# Fitting an antibody to the acyltransferase YncA

How can an antibody grip a surface where charged side chains lie among aromatic and aliphatic ones? Covering nonpolar groups is favorable, but a charge shut away from water needs a partner. That is the problem posed by this site on YncA, an L-amino acid N-acyltransferase from Halobacillus.

Target sequence: MKIRKAKPEDVPAIAKVHVDAWLETYRGIVPDPYLNRLSYKKRERLWEENIKKYNISVIETEEDGVFGFATWDGGSSGGEYDSELSSLYILKKYHRQGAGRLLLSSTFRELKERGHRNLVVKVLSENPARYFYEKMGAEKVEEVSISVEGKRIMETIYSWKIDGREY

Starting antibody Fv: VH: EVQLVESGGGLVQPGGSLRLSCAASGLTISNYYMSWVRQAPGKGLEWVSVFHRNSPFNNADSVKGRFTISRDNSKNTLYLQMNSLRAEDTAVYYCARLSSRSPSGVWGQGTTVTVSS VL: DIQMTQSPSSLSASVGDRVTITCRASQSIGTDLNWYQQKPGKAPKLLIYAASSLQSGVPSRFSGSGSGTDFTLTISSLQPEDFAIYYCQELDLFDYESTFGPGTKVDIK

Computed backbone of the complex, before any changes:
């Protein structure tokens, strides 16, 4: 497994990972008409613009190419945090093989080099991905109520300090 | 009471730039799916851009590469940076909280952008 | 991309009439469809969300129906204040894109 900064040429692969991760998550859970609206081309157009704004790392193998990516944004105006992890997606085939730890550790290293003091992530409280963040040493900051599609849903905010410790 | 108030519209020449603002009160914009929607004179409504809560922003194809949505959470304000403006961008621009599954539908009053030589 | 159409593009009706406006999506959108009313010089007002759910404060003479590709807004007994332009809107929950229909103008006869 190899981690590197994303290049514009990676946009199709990033879009594919994003859509495929959603299909893996929601197939059999939501009706197929909703899944049929997912589009690789639409996701490519979205990432063509977003790659210019976000810091993006990809993880790849020689066999399958890019199979995961992470995005973070620093210096959000007026935020109480100086960086945020906005995406972390890994194809299910590669889950529980350390890819998430590698991507996140690479993000911490880059944040430290740039002088960032903290990283936050927001995750739905019922999303099992929150346990990965806890295992990676994230500290729970708060839970907030949000409205998603007319339902009241809890969201958990986690943070890491970027102070030289290894996670 | 929830209010969205747009500002920053005006007259600009083709190729020019404007930055629209949407000040929110009675809601915290970082908790919601916030959008820009425009309406050209005598025409229908056109979605322009959306800020995602926990994911990438998205722009309509007609404005990709030219418009950038952003927010300032400390000011509870949404922005639309519009560059390389064209005559077809002439419209009233609305800030809105949109949802297909909840009783939301909060819209601002709109701000007018006119692109003319 | 989703194309949305509305029918008719305009209609004339009298107070008390039953009015029916249709909206069609180019592919299935489940029930992710809203209906808006817009009067001249005003922002759109949400009437119906989730295809059939009435927004708070909207009179019960408004109703929505449909799923998949075909949707209907019905005004059971048209009132003087209902002369406006009506828009349907789809909202993609995954891609966060939205498309409005072209609108249907309801005029007084």
């Amino acid at each position: 497994m190899k981690i590197r900064k994303a290049k514009p040429e990676d946009v199709p692969a990033i879009a594919k990972v994003h859509v495929d991760a959603w299909l893996e998550t929601y197939r059999g859970i939501v009706p197929d008409p909703y899944l049929n609206r997912l589009s690789y081309k639409k996701r490519e157009r979205l990432w063509e613009e977003n790659i210019k704004k976000y810091n993006i790392s990809v993880i790849e193998t020689e066999e399958d190419g890019v199979f995961g990516f992470a995005t973070w944004d620093g210096g959000s105006s007026g935020g109480e945090y100086d960086s945020e992890l906005s995406s972390l997606y890994i194809l299910k085939k590669y889950h529980r093989q350390g890819a998430g730890r590698l991507l996140l550790s690479s993000t911490f290293r880059e944040l430290k080099e740039r002088g960032h003091r903290n990283l936050v992530v927001k995750v739905l409280s019922e999303n099992p991905a929150r346990y990965f963040y806890e295992k990676m040493g994230a500290e729970k900051v708060e839970e907030v109520s949000i409205s998603v599609e007319g339902k009241r849903i809890m969201e958990t905010i986690y943070s890491w300090k970027i102070d030289g410790r290894e996670y | 009471e929830v209010q969205l108030v747009e500002s920053g519209g005006g007259l600009v020449q083709p190729g020019g730039s404007l930055r629209l603002s949407c000040a929110a009160s009675g809601l915290t914009i970082s908790n919601y799916y916030m959008s820009w929607v425009r309406q050209a004179p005598g025409k229908g409504l056109e979605w322009v851009s959306v800020f995602h809560r926990n994911s990438p922003f998205n722009n309509a194809d007609s404005v990709k590469g030219r418009f950038t949505i952003s927010r300032d959470n400390s000011k509870n304000t949404l922005y639309l940076q519009m560059n390389s403006l064209r005559a077809e961008d002439t419209a009233v621009y609305y800030c809105a909280r949109l949802s297909s599954r909840s009783p939301s539908g909060v819209w601002g009053q709109g701000t007018t952008v006119t692109v003319s030589s | 991309d989703i194309q949305m159409t509305q029918s008719p593009s305009s209609l004339s009706a009298s107070v008390g009439d039953r009015v029916t406006i249709t909206c069609r999506a180019s592919q299935s959108i489940g029930t992710d469809l809203n209906w808006y009313q817009q009067k001249p010089g005003k922002a759109p007002k949400l009437l119906i969300y989730a295809a059939s759910s009435l927004q708070s404060g909207v009179p019960s003479r408004f109703s929505g129906s449909g799923s998949g590709t075909d949707f209907t807004l019905t005004i059971s007994s048209l009132q003087p204040e209902d002369f406006a332009i009506y828009y349907c809107q789809e909202l993609d929950l995954f891609d966060y894109e939205s498309t409005f229909g072209p609108g249907t103008k309801v005029d007084i006869k």

Every structure and binding outcome here is a computational prediction, not a measurement. Numbering runs sequentially along each chain. Antibody residues are marked heavy or light, and all others belong to the target. The starting design is the first lead.

## Trial 1

Light Gly30 makes no steady target contact. With leucine in its place, is the antibody predicted to hold on more firmly?

Yes, more firmly, and this becomes the current lead. The leucine rests against Pro31, Pro33 and Tyr34, probably covering nonpolar surface that glycine cannot reach.

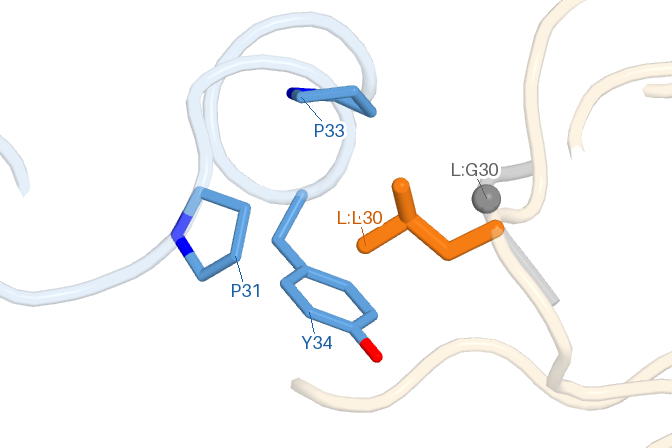
Leucine in place of light Gly30 near Pro31, Pro33 and Tyr34, with the old side chain gray, the new one orange and target residues blue. Here and below, any dashes link polar atoms that lie close in one sampled model; the description keeps to bonds found in a majority of the models.

## Trial 2

Heavy Phe57 lies against Glu49, Asn50 and Lys53, and its backbone hydrogen-bonds to Asn50. Does tyrosine in its place improve the fit?

No, predicted binding worsens. Tyrosine keeps those contacts, so they do not explain the decline, though elsewhere heavy Arg101 loses a hydrogen bond to Tyr34.

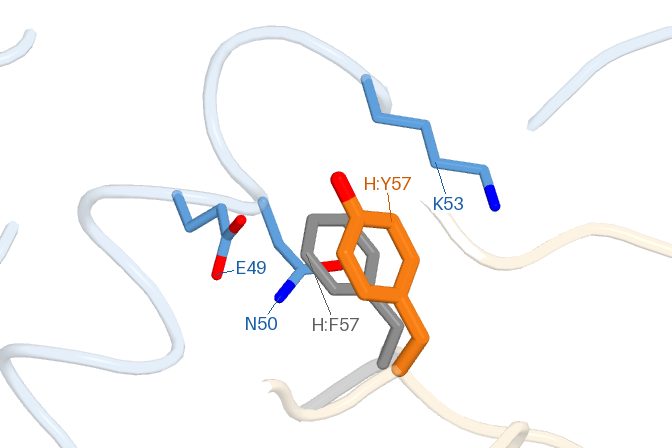
Tyrosine in place of heavy Phe57, beside Glu49, Asn50 and Lys53.

## Trial 3

Light Asp32 touches and hydrogen-bonds to Tyr34, while light Glu97 forms a salt bridge with Lys42. Do methionine in place of the aspartate and tyrosine in place of the glutamate damage the interface?

Yes, predicted binding suffers badly, and no reliable pose emerges. Removing acids that have partners is a plausible cause, but neither mutation can be singled out.

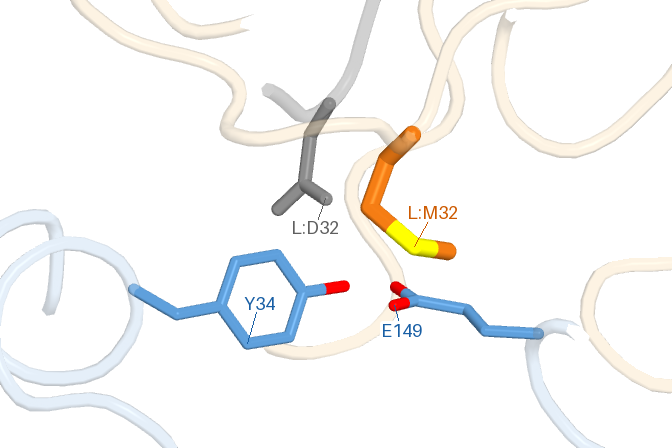
Methionine in place of light Asp32, with Tyr34 and Glu149.

## Trial 4

Would tryptophan in place of heavy Phe57, the ring against Glu49, Asn50 and Lys53, give a firmer hold?

No, the modelled hold is weaker. Tryptophan keeps only the Lys53 contact and loses the backbone bond to Asn50, suggesting that the larger ring fits poorly.

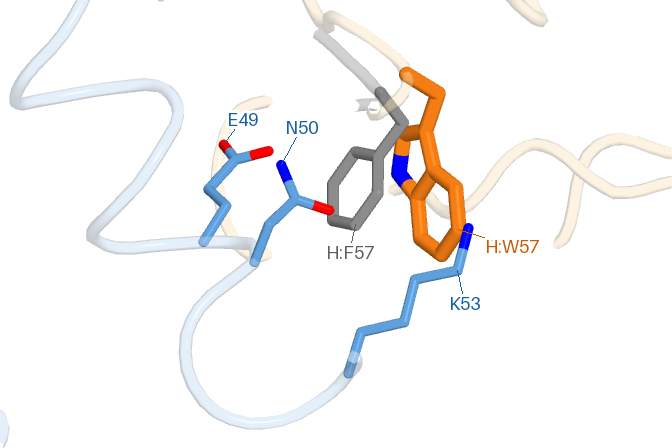
Tryptophan in place of heavy Phe57, near Glu49, Asn50 and Lys53.

## Trial 5

Heavy Arg101 hydrogen-bonds to Tyr34 and meets Glu149 through packing and a backbone hydrogen bond. Does tryptophan in its place improve complementarity?

No, predicted binding is far worse. Tryptophan touches Glu149 and Gly150 but loses both hydrogen bonds, and light Leu93 leaves Tyr34. Bulk apparently cannot replace a flexible, positive hydrogen-bond donor here.

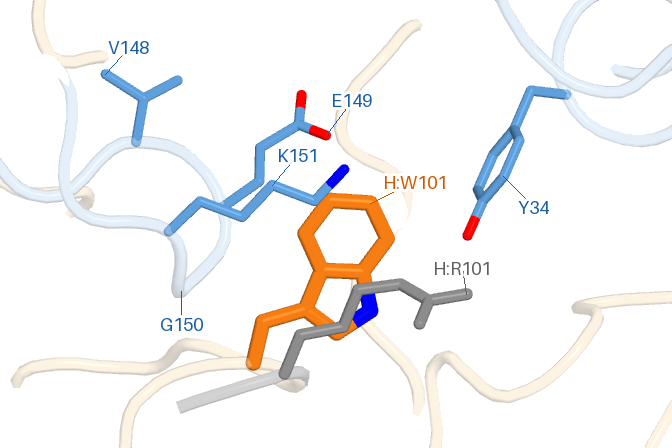
Tryptophan in place of heavy Arg101, with Tyr34, Glu149 and Gly150.

## Trial 6

Heavy Phe51 touches Lys53, as does heavy Phe57, which also meets Glu49 and Asn50. Do glutamate in place of heavy Phe51 and threonine in place of heavy Phe57 harm the interface?

Yes, binding likely suffers. The glutamate finds no steady partner, and the threonine hydrogen-bonds to Asn50 without reproducing the ring's packing. Either loss may contribute.

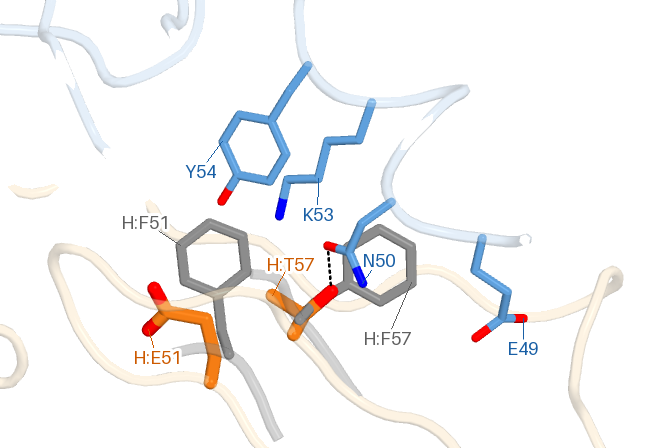
Glutamate in place of heavy Phe51 and threonine in place of heavy Phe57, near Glu49, Asn50, Lys53 and Tyr54.

## Trial 7

Heavy Ser55 touches Tyr54, and heavy Pro56 sits against Leu46, Trp47 and Asn50. Would glycine in place of the serine and leucine in place of the proline tighten the grip?

Yes, the predicted grip is firmer, and both join the current lead. The glycine backbone hydrogen-bonds to Lys53 and Tyr54, while leucine contacts Trp47 and Asn50. A more pliable loop may settle better against the helix, but the credit cannot be divided.

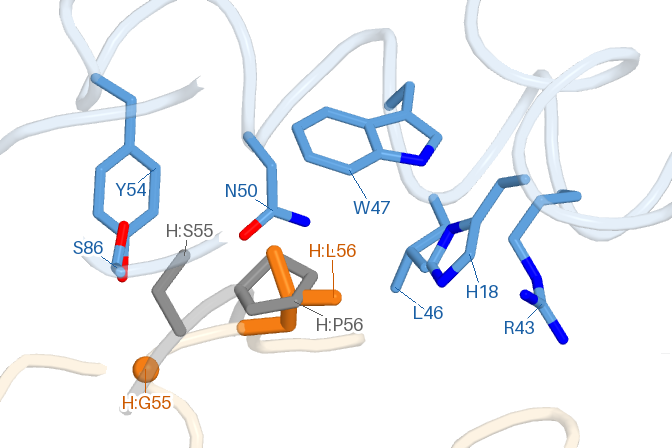
Glycine in place of heavy Ser55 and leucine in place of heavy Pro56, near Leu46, Trp47, Asn50 and Tyr54.

## Trial 8

Light Leu30 covers Pro31, Pro33 and Tyr34. Does phenylalanine in its place improve the fit?

No, predicted binding is essentially unchanged, so leucine stays. The ring meets the same residues, suggesting that either nonpolar side chain covers this patch adequately.

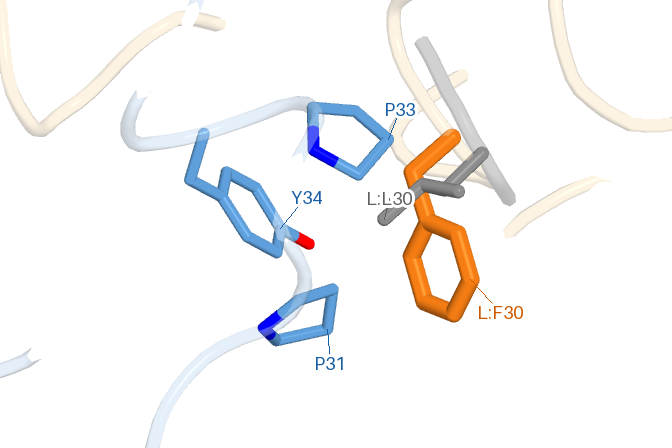
Phenylalanine in place of light Leu30, beside Pro31, Pro33 and Tyr34.

## Trial 9

Light Tyr96 leans on Leu46. Does phenylalanine in its place damage the interface?

No, binding likely holds, though without a gain the tyrosine stays. The ring still meets Leu46, so the hydroxyl seems dispensable in this lead.

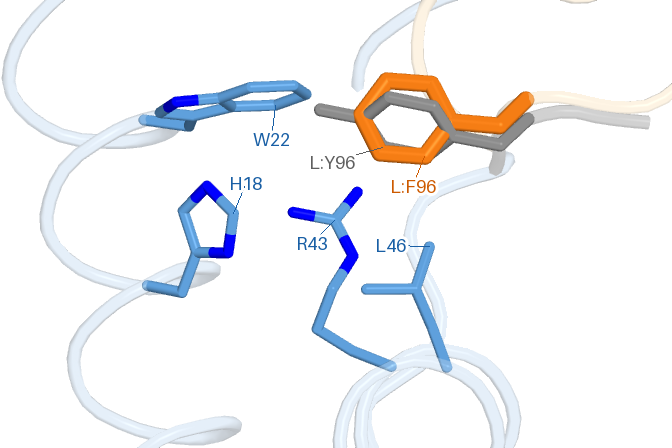
Phenylalanine in place of light Tyr96, near Trp22, Arg43 and Leu46.

## Trial 10

Would methionine in place of heavy Phe57 hold Glu49, Asn50 and Lys53 more firmly than the ring does?

No, less firmly in the prediction. The contacts are the same and offer no explanation, though a flexible chain may pack less well than a flat ring.

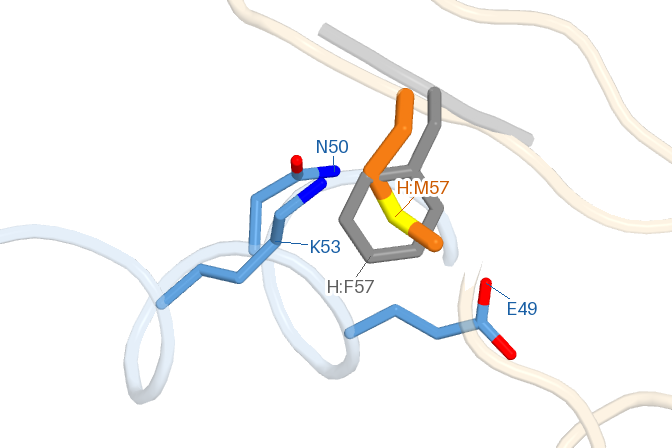
Methionine in place of heavy Phe57, beside Glu49, Asn50 and Lys53.

## Trial 11

Heavy Asn54 grazes Tyr54 and Ser86, and light Tyr96 contacts Leu46. Do leucine in place of the asparagine and tryptophan in place of the tyrosine improve complementarity?

No, computed binding worsens. Tryptophan reaches Trp22 as well as Leu46, while leucine only skims Ser86 and Glu155. Those polar neighbors may suit leucine poorly, but neither mutation is tested alone.

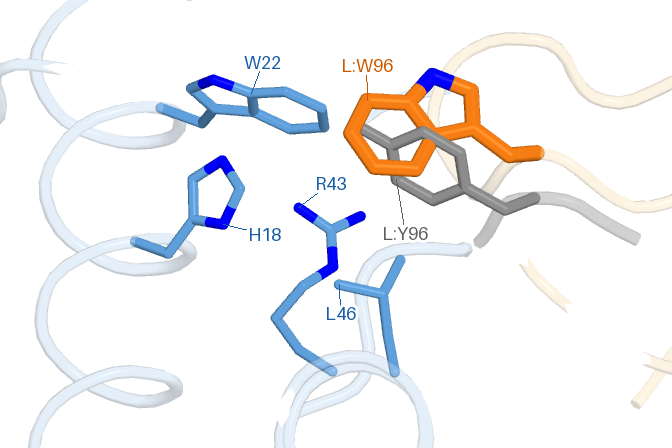
Tryptophan in place of light Tyr96, near Trp22, Arg43 and Leu46.

## Trial 12

Heavy Tyr32 brushes Ser147, and light Leu30 covers Pro31, Pro33 and Tyr34. Do histidine in place of the tyrosine and phenylalanine in place of the leucine weaken the interface?

No, predicted binding stays about level, and neither is kept. Histidine remains marginal at Ser147, and phenylalanine still covers Pro33 and Tyr34, which probably leaves the fit much as before.

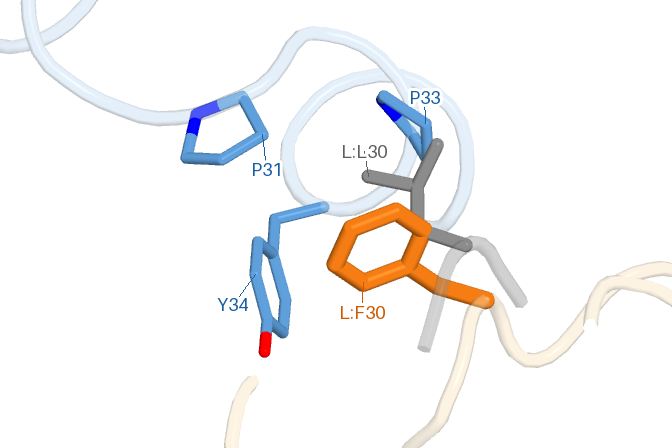
Phenylalanine in place of light Leu30, with Pro31, Pro33 and Tyr34.

## Trial 13

Heavy Asn58 rests on Leu46, and light Ile29 grazes Arg37. Would aspartate in place of the asparagine and threonine in place of the isoleucine strengthen the hold?

No, the expected hold is weaker. Both make only glancing contact, and light Tyr96 leaves Leu46. A charge beside that leucine may be unwelcome, although the threonine could also be responsible.

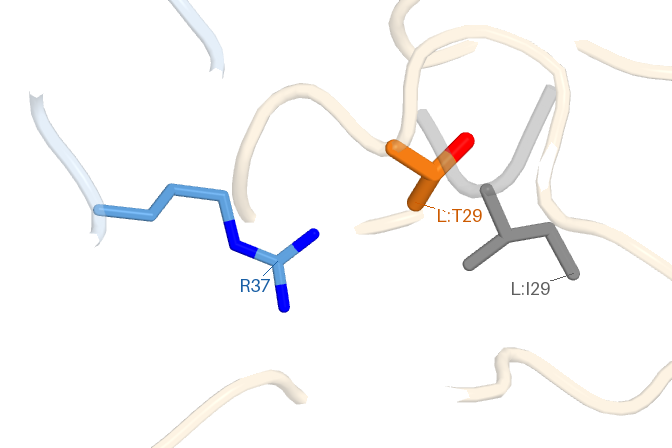
Threonine in place of light Ile29, near Arg37.

## Trial 14

Heavy Ser30 has no steady target partner. Does tryptophan in its place improve the fit?

Yes, predicted binding improves, giving a new lead. Tryptophan nestles against Tyr81, Val120, Lys122 and Ile157, hydrogen-bonds to Glu84, and bonds to Lys122 through its backbone. Its broad ring and NH group seem suited to a largely nonpolar patch bordered by an acid.

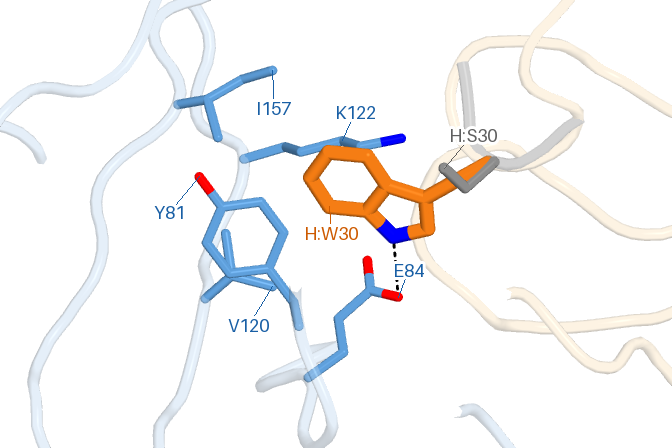
Tryptophan in place of heavy Ser30 among Tyr81, Glu84, Val120, Lys122 and Ile157, with the old binder overlaid on the new pose.

## Trial 15

Heavy Phe51 now only brushes Lys53 and Tyr54, while light Asp32 touches and hydrogen-bonds to Tyr34. Do glutamine in place of the phenylalanine and glutamate in place of the aspartate damage the interface?

No, they likely benefit binding, and both are kept. Their own contacts are unchanged, but heavy Tyr32 now packs against Ile146 and Ser147 and hydrogen-bonds to the Ser147 backbone. A shift in pose may explain the gain, which cannot be assigned to either mutation.

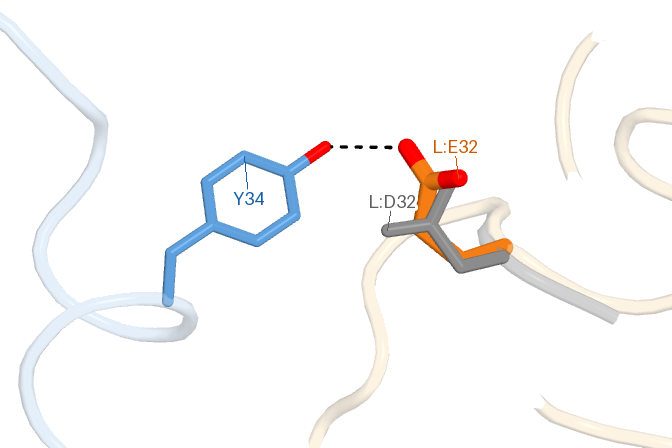
Glutamate in place of light Asp32 beside Tyr34, with the old binder overlaid on the new pose.

## The final design

The best design carries heavy Trp30, Gln51, Gly55 and Leu56 with light Leu30 and Glu32. Its interface is confidently modelled, and its predicted binding is far better than at the start.

Final sequence: VH: EVQLVESGGGLVQPGGSLRLSCAASGLTIWNYYMSWVRQAPGKGLEWVSVQHRNGLFNNADSVKGRFTISRDNSKNTLYLQMNSLRAEDTAVYYCARLSSRSPSGVWGQGTTVTVSS VL: DIQMTQSPSSLSASVGDRVTITCRASQSILTELNWYQQKPGKAPKLLIYAASSLQSGVPSRFSGSGSGTDFTLTISSLQPEDFAIYYCQELDLFDYESTFGPGTKVDIK

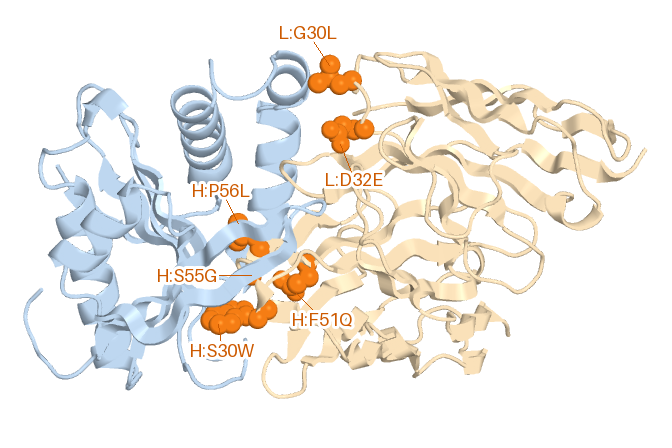
The final complex, with the target pale blue, the antibody pale orange and side chains that differ from the start as orange spheres.

## What this target wants

The predictions favor covering nonpolar patches from positions that otherwise make no contact: tryptophan at heavy 30 against Tyr81, Val120 and Ile157, and leucine or phenylalanine at light 30 against Pro31, Pro33 and Tyr34.

Along the helix bearing Asn50, they favor heavy Gly55 and Leu56 as a pair, followed by phenylalanine at heavy 57, where tyrosine, tryptophan and methionine all fare worse. Tyrosine or phenylalanine serves at light 96, and light Phe94, never varied, packs among Trp22, Tyr26, Tyr34 and Leu38.

The favored polar groups are arginine at heavy 101 beside Glu149, an acid at light 32 for Tyr34, and light-chain acids facing Arg37, Lys42 and Arg43, although no acid is tested alone. Avoid trading these paired polar residues for bulky uncharged ones, as both trials that do so bring the steepest predicted declines.